Engineer: A lone phenylalanine sits among leucines, cysteines and prolines at this site on ankyrin repeat and SOCS box protein 11-like.

The target sequence is: ANVNMGKRLDTPLHAAARKSSVEVVVLLTDYGANLKSRNAEFKCALDLAIPNSKVEQALLLREGPANLAQLCRLCIRKHLGRSCLYAVPKLHLPEPLENFLLYR

The starting minibinder is: DYRIDKRDYKNLVKLINSTKNPERRYRAAKLFNGAATKVVKKSKSLSKKQKKKFLKSIRKETKKHKKEYLKYLSQ

Predicted starting complex, target first:
Amino acid sequence: ANVNMGKRLDTPLHAAARKSSVEVVVLLTDYGANLKSRNAEFKCALDLAIPNSKVEQALLLREGPANLAQLCRLCIRKHLGRSCLYAVPKLHLPEPLENFLLYR
Amino acid sequence: DYRIDKRDYKNLVKLINSTKNPERRYRAAKLFNGAATKVVKKSKSLSKKQKKKFLKSIRKETKKHKKEYLKYLSQ
Repeated sequence: ANVNMGKRLDTPLHAAARKSSVEVVVLLTDYGANLKSRNAEFKCALDLAIPNSKVEQALLLREGPANLAQLCRLCIRKHLGRSCLYAVPKLHLPEPLENFLLYR
Repeated sequence: DYRIDKRDYKNLVKLINSTKNPERRYRAAKLFNGAATKVVKKSKSLSKKQKKKFLKSIRKETKKHKKEYLKYLSQ
């Protein structure tokens, strides 16, 4: 067997996702945990989250961006913070952009 | 880590321009083009020449919306 392929063990982020530990997921991602790391099953932490769970939502919010619009969303949401997300409707943006920022 | 291209920015511009309301467009442009400026400046995938061209386009887009908003206010 290729030992290098099998060296992808669960990271702390994978473990937190399996346990549905939202607080640990937030902590680990705040300290720079790699959301794209894949374990031996070739799964990232998001793949292990229960659909529609708080952990899934936390991971989706922190997922690395794929394109400029997504990078901009990440940048804006980081600036506004979690407690400031209620502020998005007050920004009076075009509705498609409001929905985009809120993952709707 | 990510490759940024003109199609990505074109799509963002379409979202900003999705309303006829000049105030909403200008608010959106300030917010998203401000973020886009930060993203482009920090990009590892764009050359200096590509960054300069991209930033110029972002600035022009924001200025356009500002002018449209100021015109709207004068009516």

Analyst: Every structure and outcome here is a computed prediction about the interface, not a measurement. Each design modifies the best so far, called the parent. Among the residues we discuss, those numbered 66 and above are the target's, and the rest are the binder's.

Engineer: Binder Ile16 grazes Pro94 and Leu97, while Arg24 lies against His92 and Pro94 and hydrogen-bonds to the Leu93 backbone. What do I16V and R24W do?

Analyst: They are predicted to weaken binding greatly, and no reliable bound arrangement emerges. Tryptophan probably cannot reproduce arginine's hydrogen bond, though the valine may also contribute.

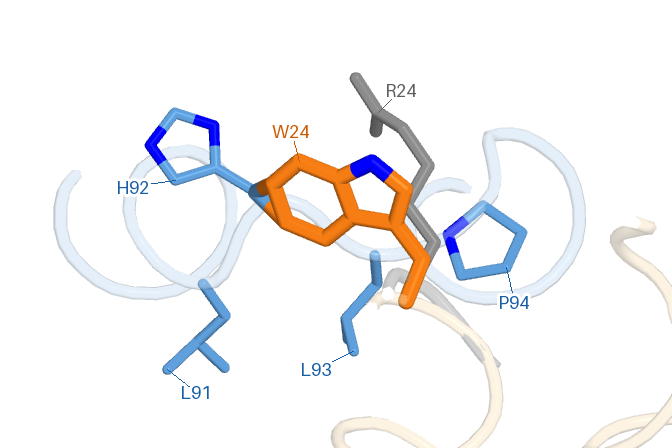
R24W beside Leu91, His92, Leu93 and Pro94, with the old side chain gray, the new one orange and target residues blue. Throughout, dashed lines are the polar contacts of just the one model drawn; the description keeps to bonds found in a majority of the models.

Engineer: Tyr2 touches Ala66, and Phe32 nestles among Cys72, Ile76, Leu97, Leu101 and that lone phenylalanine, Phe100. How about Y2L with F32P?

Analyst: This pair is predicted to be damaging, with the binder's placement uncertain. Proline removes a central aromatic ring and likely disturbs the binder's second helix.

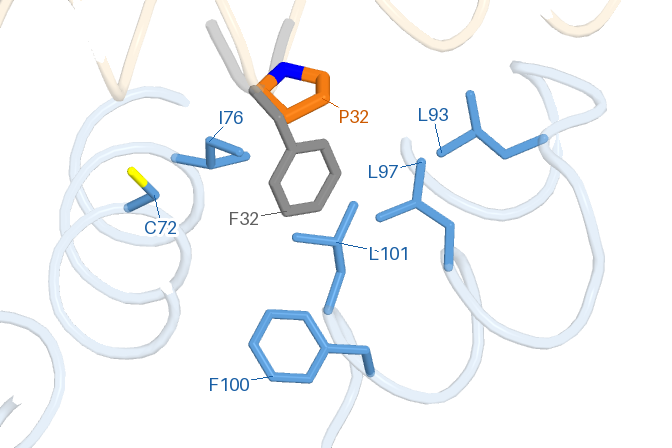
F32P among Cys72, Ile76, Leu97 and Phe100.

Engineer: Leu31 rests on Ile76 and Leu93, and Val39 on Leu68 and Leu71. What follows from L31A and V39I?

Analyst: Binding is predicted to weaken sharply. The new contacts are unresolved, but alanine may leave a hollow, while isoleucine may crowd the target leucines.

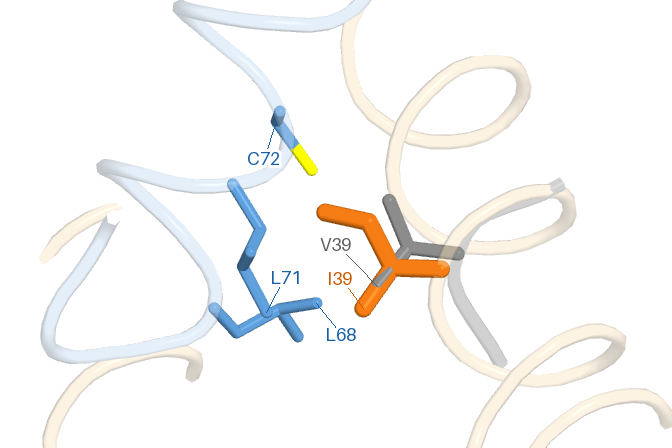
V39I laid onto the parent's pose, near Leu68, Leu71 and Cys72.

Engineer: Take F32V, A35I and K38I. Beside Phe32's pocket, Ala35 meets Cys72, Cys75 and Ile76, and Lys38 touches Cys75.

Analyst: Together they are predicted to be very damaging, giving no dependable complex. Plausibly they remove bulk where the target has room and add it where the helices run close.

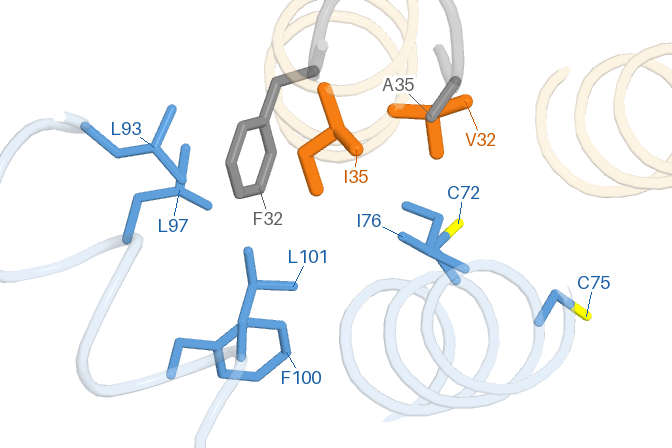
F32V and A35I with Cys72, Cys75, Ile76 and Phe100.

Engineer: And Y2F, F32W and A35H, which change the residues on Ala66, in the Phe100 pocket and against the two cysteines?

Analyst: That design is predicted to weaken binding severely and cannot be placed with confidence. The larger rings at 32 and 35 may not fit, though their effects cannot be separated.

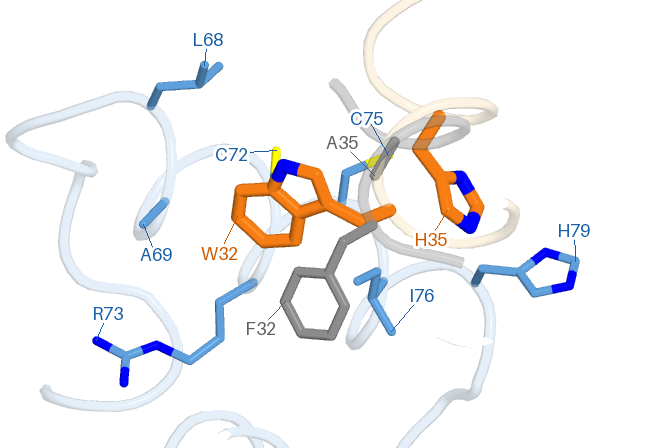
F32W and A35H laid onto the parent's pose, near Cys72, Cys75 and Ile76.

Engineer: Leu15 contacts Leu97, Ala36 contacts Leu68, and Val39 spans Leu68 and Leu71. What of L15F, A36S and V39L?

Analyst: They are predicted to be highly damaging. With no trustworthy pose, I can only suggest that this greasy surface disfavors serine's hydroxyl or the bulkier replacements.

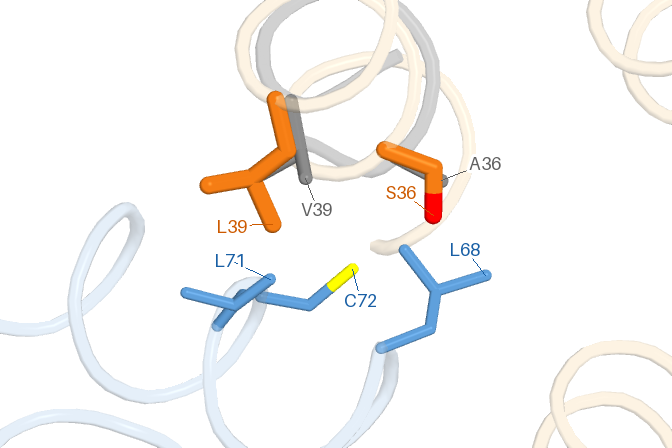
V39L and A36S laid onto the parent's pose, beside Leu68, Leu71 and Cys72.

Engineer: Consider I4L, A28I and A36V. Ile4 leans on Leu68 and Leu71, Ala28 on Pro94, and Ala36 on Leu68.

Analyst: Much weaker binding is predicted, and the docking is unclear. Branched side chains replacing two alanines could hold the second helix away from the target.

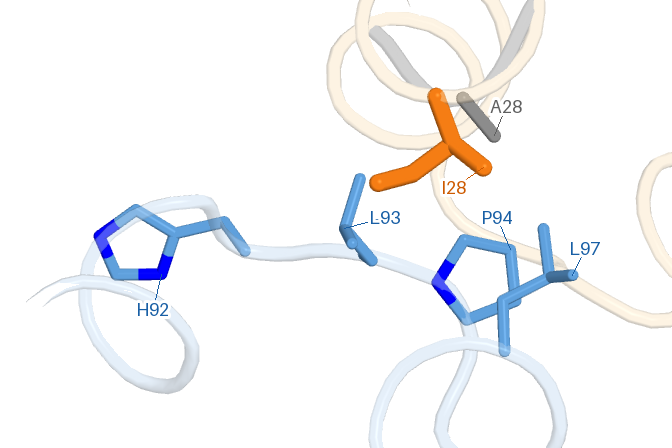
A28I laid onto the parent's pose, by His92, Leu93, Pro94 and Leu97.

Engineer: Asp1 has no steady target contact, and Leu31 sits on Ile76 and Leu93. How do D1Q and L31I fare?

Analyst: They are predicted to be advantageous, and this design becomes the parent. Ile31 keeps Ile76 and trades Leu93 for Leu91, while Arg27 gains a hydrogen bond to the His92 backbone. Tyr2 leaves Ala66, Ile4 leaves Leu71, and Arg24 leaves His92. Since Gln1 finds no steady partner, reshaped hydrophobic packing at 31 is the likelier cause, though it is not isolated.

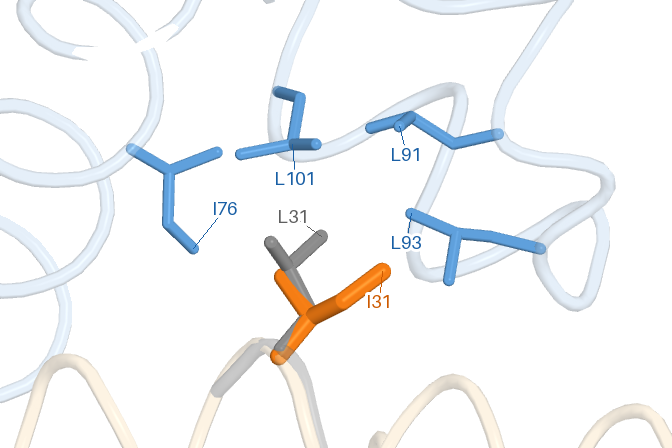
L31I among Ile76, Leu91, Leu93 and Leu101.

Engineer: Tyr2 now touches Leu71, and Ala35 still faces Cys72, Cys75 and Ile76. What about Y2L with A35I?

Analyst: The combination is predicted to be severely damaging, with no credible bound position. Every enlargement of Ala35 so far accompanies a large setback, suggesting tight space there.

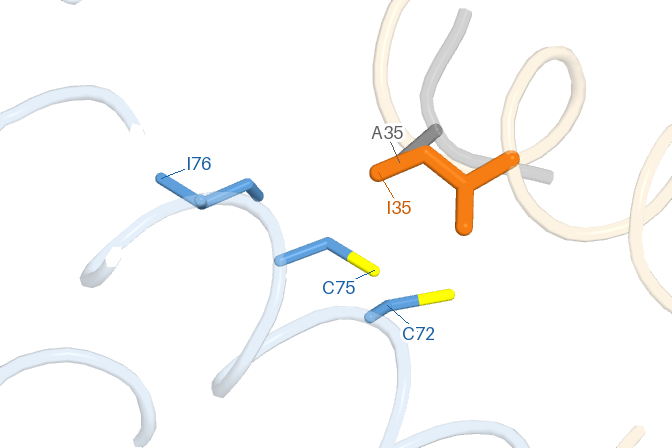
A35I facing Cys72, Cys75 and Ile76.

Engineer: In this parent Leu15 reaches Leu97 and Phe100, and Ala28 abuts Pro94. What do L15M and A28G bring?

Analyst: They are predicted to strengthen binding, so both carry forward. Met15 adds Pro96 to the leucine's partners, while Gly28 just brushes Leu93, Pro94 and Leu97. Asp8 gains a hydrogen bond to the Leu68 backbone, Ile16 settles on Leu97, and Arg24 regains His92, although Tyr2's contact and Arg27's bond to His92 disappear. A flexible methionine and a tiny glycine may let the helices sit closer to the target.

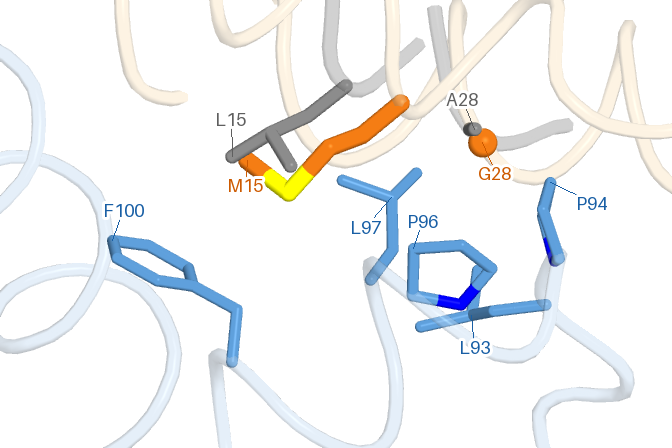
L15M and A28G with Pro94, Pro96, Leu97 and Phe100.

Engineer: What about I4R, I16M and R27N? Ile4 now lacks a steady partner, Ile16 touches Leu97, and Arg27 lies along His92 while hydrogen-bonding to the Leu91 backbone.

Analyst: These changes are predicted to be advantageous, and all join the parent. Asn27 hydrogen-bonds to the backbones of Leu91 and His92, Met16 keeps Leu97, and Arg4 stays unengaged. Arg24 shifts its packing from Pro94 to Leu93 and Lys38 picks up Cys75, while Met15 loses Phe100 and Ile31 loses Leu91. A short amide seems suited to the target loop's backbone, but the gain belongs to the whole set.

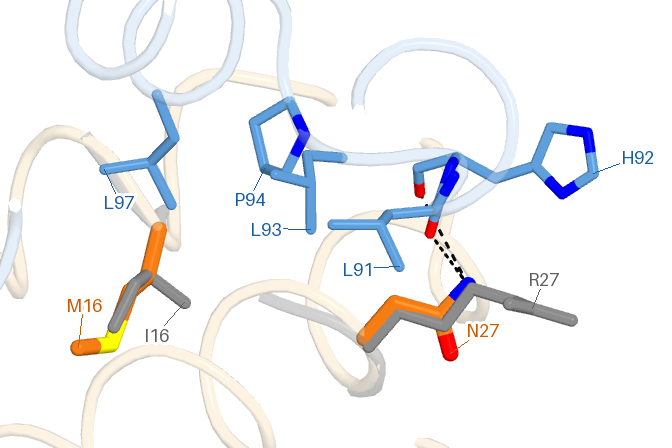
R27N and I16M near Leu91, His92 and Leu97.

Engineer: Leu12 covers Ala69, Ala36 now skims Cys72, and Arg24 holds His92 and Leu93, including its backbone bond. How do L12K, R24E and A36I compare?

Analyst: They are predicted to weaken binding substantially. Glu24 touches His92, Leu93 and Pro94 but lacks the hydrogen bond, probably because glutamate cannot donate to a backbone carbonyl. Lys12 moves to Phe100, bringing charge near a nonpolar patch. Ile36 meets Leu68 and Cys72, Phe54 replaces Tyr9 on Leu68, and Lys38 loses Cys75.

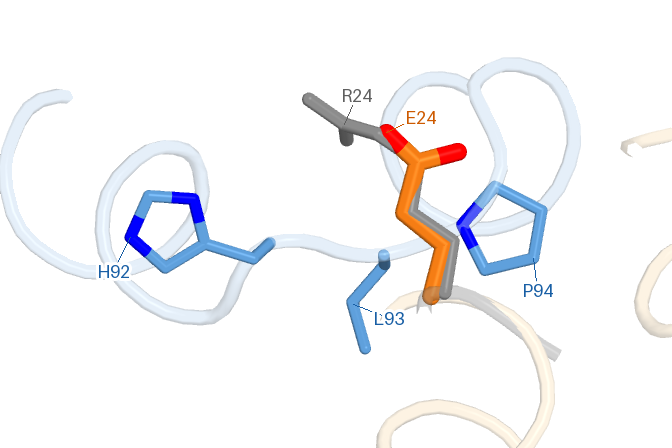
R24E beside His92, Leu93 and Pro94.

Engineer: Asp8 lies against Asn67 and Leu68, bonding to the latter's backbone, and Ser18 touches Pro96. What happens with D8A and S18K?

Analyst: Binding is predicted to weaken. Lys18 keeps Pro96, but Ala8 retains only Asn67. Gln1 and Asp5 form hydrogen bonds to the Ala66 and Leu68 backbones respectively, apparently without making up for Asp8's combined packing and bonding.

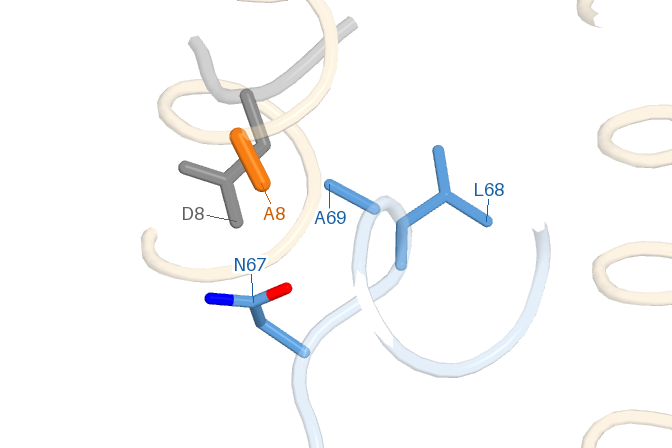
D8A next to Asn67, Leu68 and Ala69.

Engineer: And N27D with F32L? Asn27 bonds to Leu91 and His92, and Phe32 contacts Ile76, Leu97, Phe100 and Leu101.

Analyst: That design is predicted to be damaging. Asp27 only grazes Leu91 and Leu93, and Leu32 hardly reaches Ile76. Leu12 and Met15 pick up Phe100, but that seemingly cannot offset losing both a hydrogen-bond donor and the pocket-filling ring.

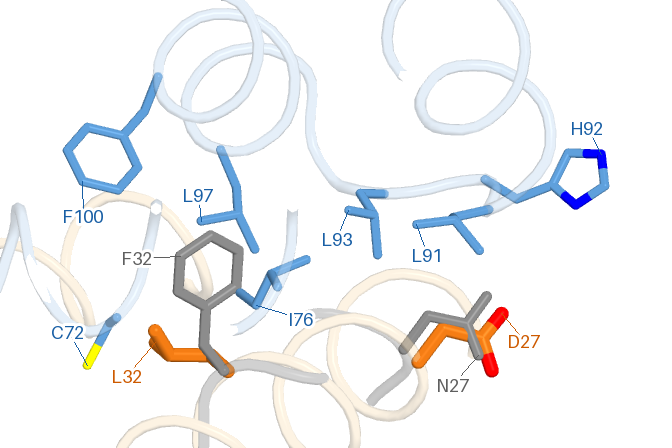
F32L and N27D with Ile76, Leu91, His92 and Phe100.

Engineer: Gln1 has no regular partner, while Met15 lies across Pro96 and Leu97. What do Q1D and M15E do?

Analyst: They are predicted to weaken binding. Glu15 keeps only Pro96, Ser18 leaves that proline, and Asp8 loses Asn67 and its backbone bond. A carboxylate is probably a poor neighbor for Leu97.

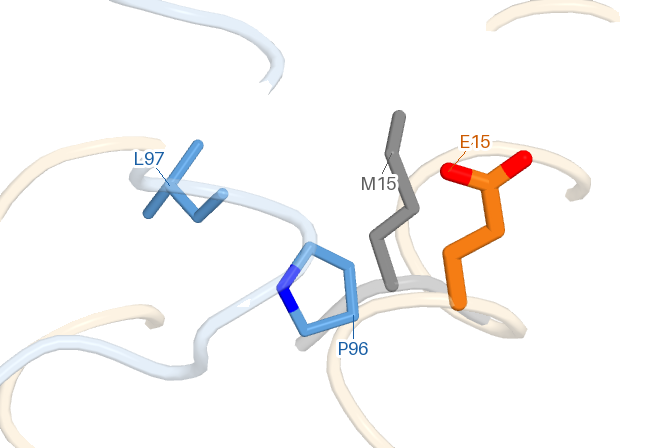
M15E beside Pro96 and Leu97.

Engineer: With Leu12 on Ala69 and Ala36 lightly touching Cys72, how about L12R and A36I?

Analyst: The pair is predicted to be damaging. Arg12 turns to Phe100, Ile36 presses on Cys72, and Phe54 again replaces Tyr9 on Leu68. Charge at 12 or bulk at 36 may shift the first helix. The setback is smaller than in the similar design containing R24E, hinting that Arg24 matters.

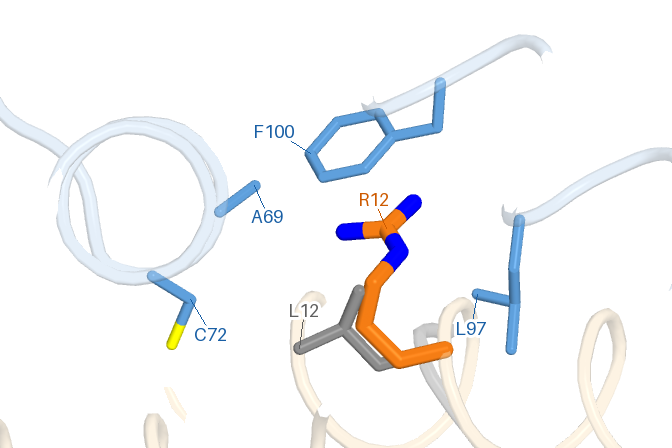
L12R among Ala69, Cys72, Leu97 and Phe100.

Engineer: Consider D8R, S18D and R24P. Asp8 and Arg24 bond to the Leu68 and Leu93 backbones respectively, and Ser18 meets Pro96.

Analyst: A large weakening is predicted, with no convincing pose. Both polar anchors are replaced, and proline may distort the second helix.

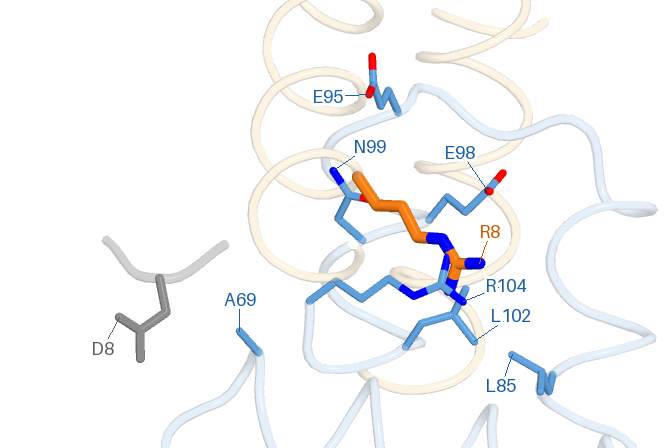
D8R laid onto the parent's pose, with target residues including Ala69, Glu95 and Glu98.

Engineer: Tyr9 rests on Leu68, and Gly28 skims Leu93, Pro94 and Leu97. What comes of Y9V and G28Y?

Analyst: They are predicted to be strongly damaging, leaving the contacts undetermined. Tyrosine at 28 probably collides with the target loop, while valine may fall short of Leu68.

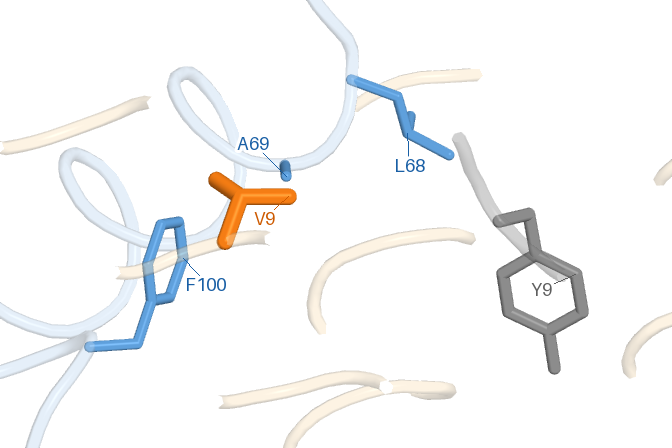
Y9V laid onto the parent's pose, near Leu68, Ala69 and Phe100.

Engineer: Which design is best overall?

Analyst: The one carrying D1Q, I4R, L15M, I16M, R27N, A28G and L31I, which together are predicted to strengthen binding greatly over the start, with a confidently modelled interface.

Its sequence is: QYRRDKRDYKNLVKMMNSTKNPERRYNGAKIFNGAATKVVKKSKSLSKKQKKKFLKSIRKETKKHKKEYLKYLSQ

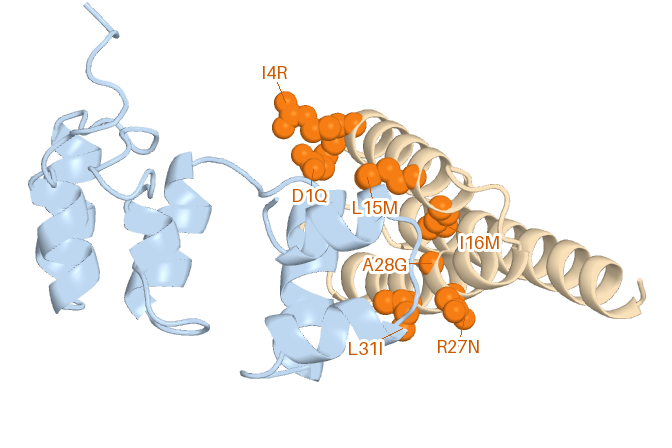
The whole final complex, with the target pale blue, the binder pale orange and side chains that differ from the start as orange spheres.

Engineer: So what does this target want from a binder?

Analyst: The predictions favor a closely fitted hydrophobic center: Phe32 against Ile76, Leu97, Phe100 and Leu101, Ile31 on Ile76 and Leu93, and flexible Met15 and Met16 over Leu97. Tyr9, Leu12 and Val39 cover the patch around Leu68 and Ala69. At the edges, they favor hydrogen bonds to the target backbone, from Asp8 to Leu68, Arg24 to Leu93, and Asn27 to Leu91 and His92.

Because the changes come in groups, rules for single positions remain inferences. Still, the predictions favor keeping 28, 35 and 36 small and avoiding charge at 12 and 15, extra bulk at 39, proline in the second helix, and replacement of Phe32 or those polar anchors.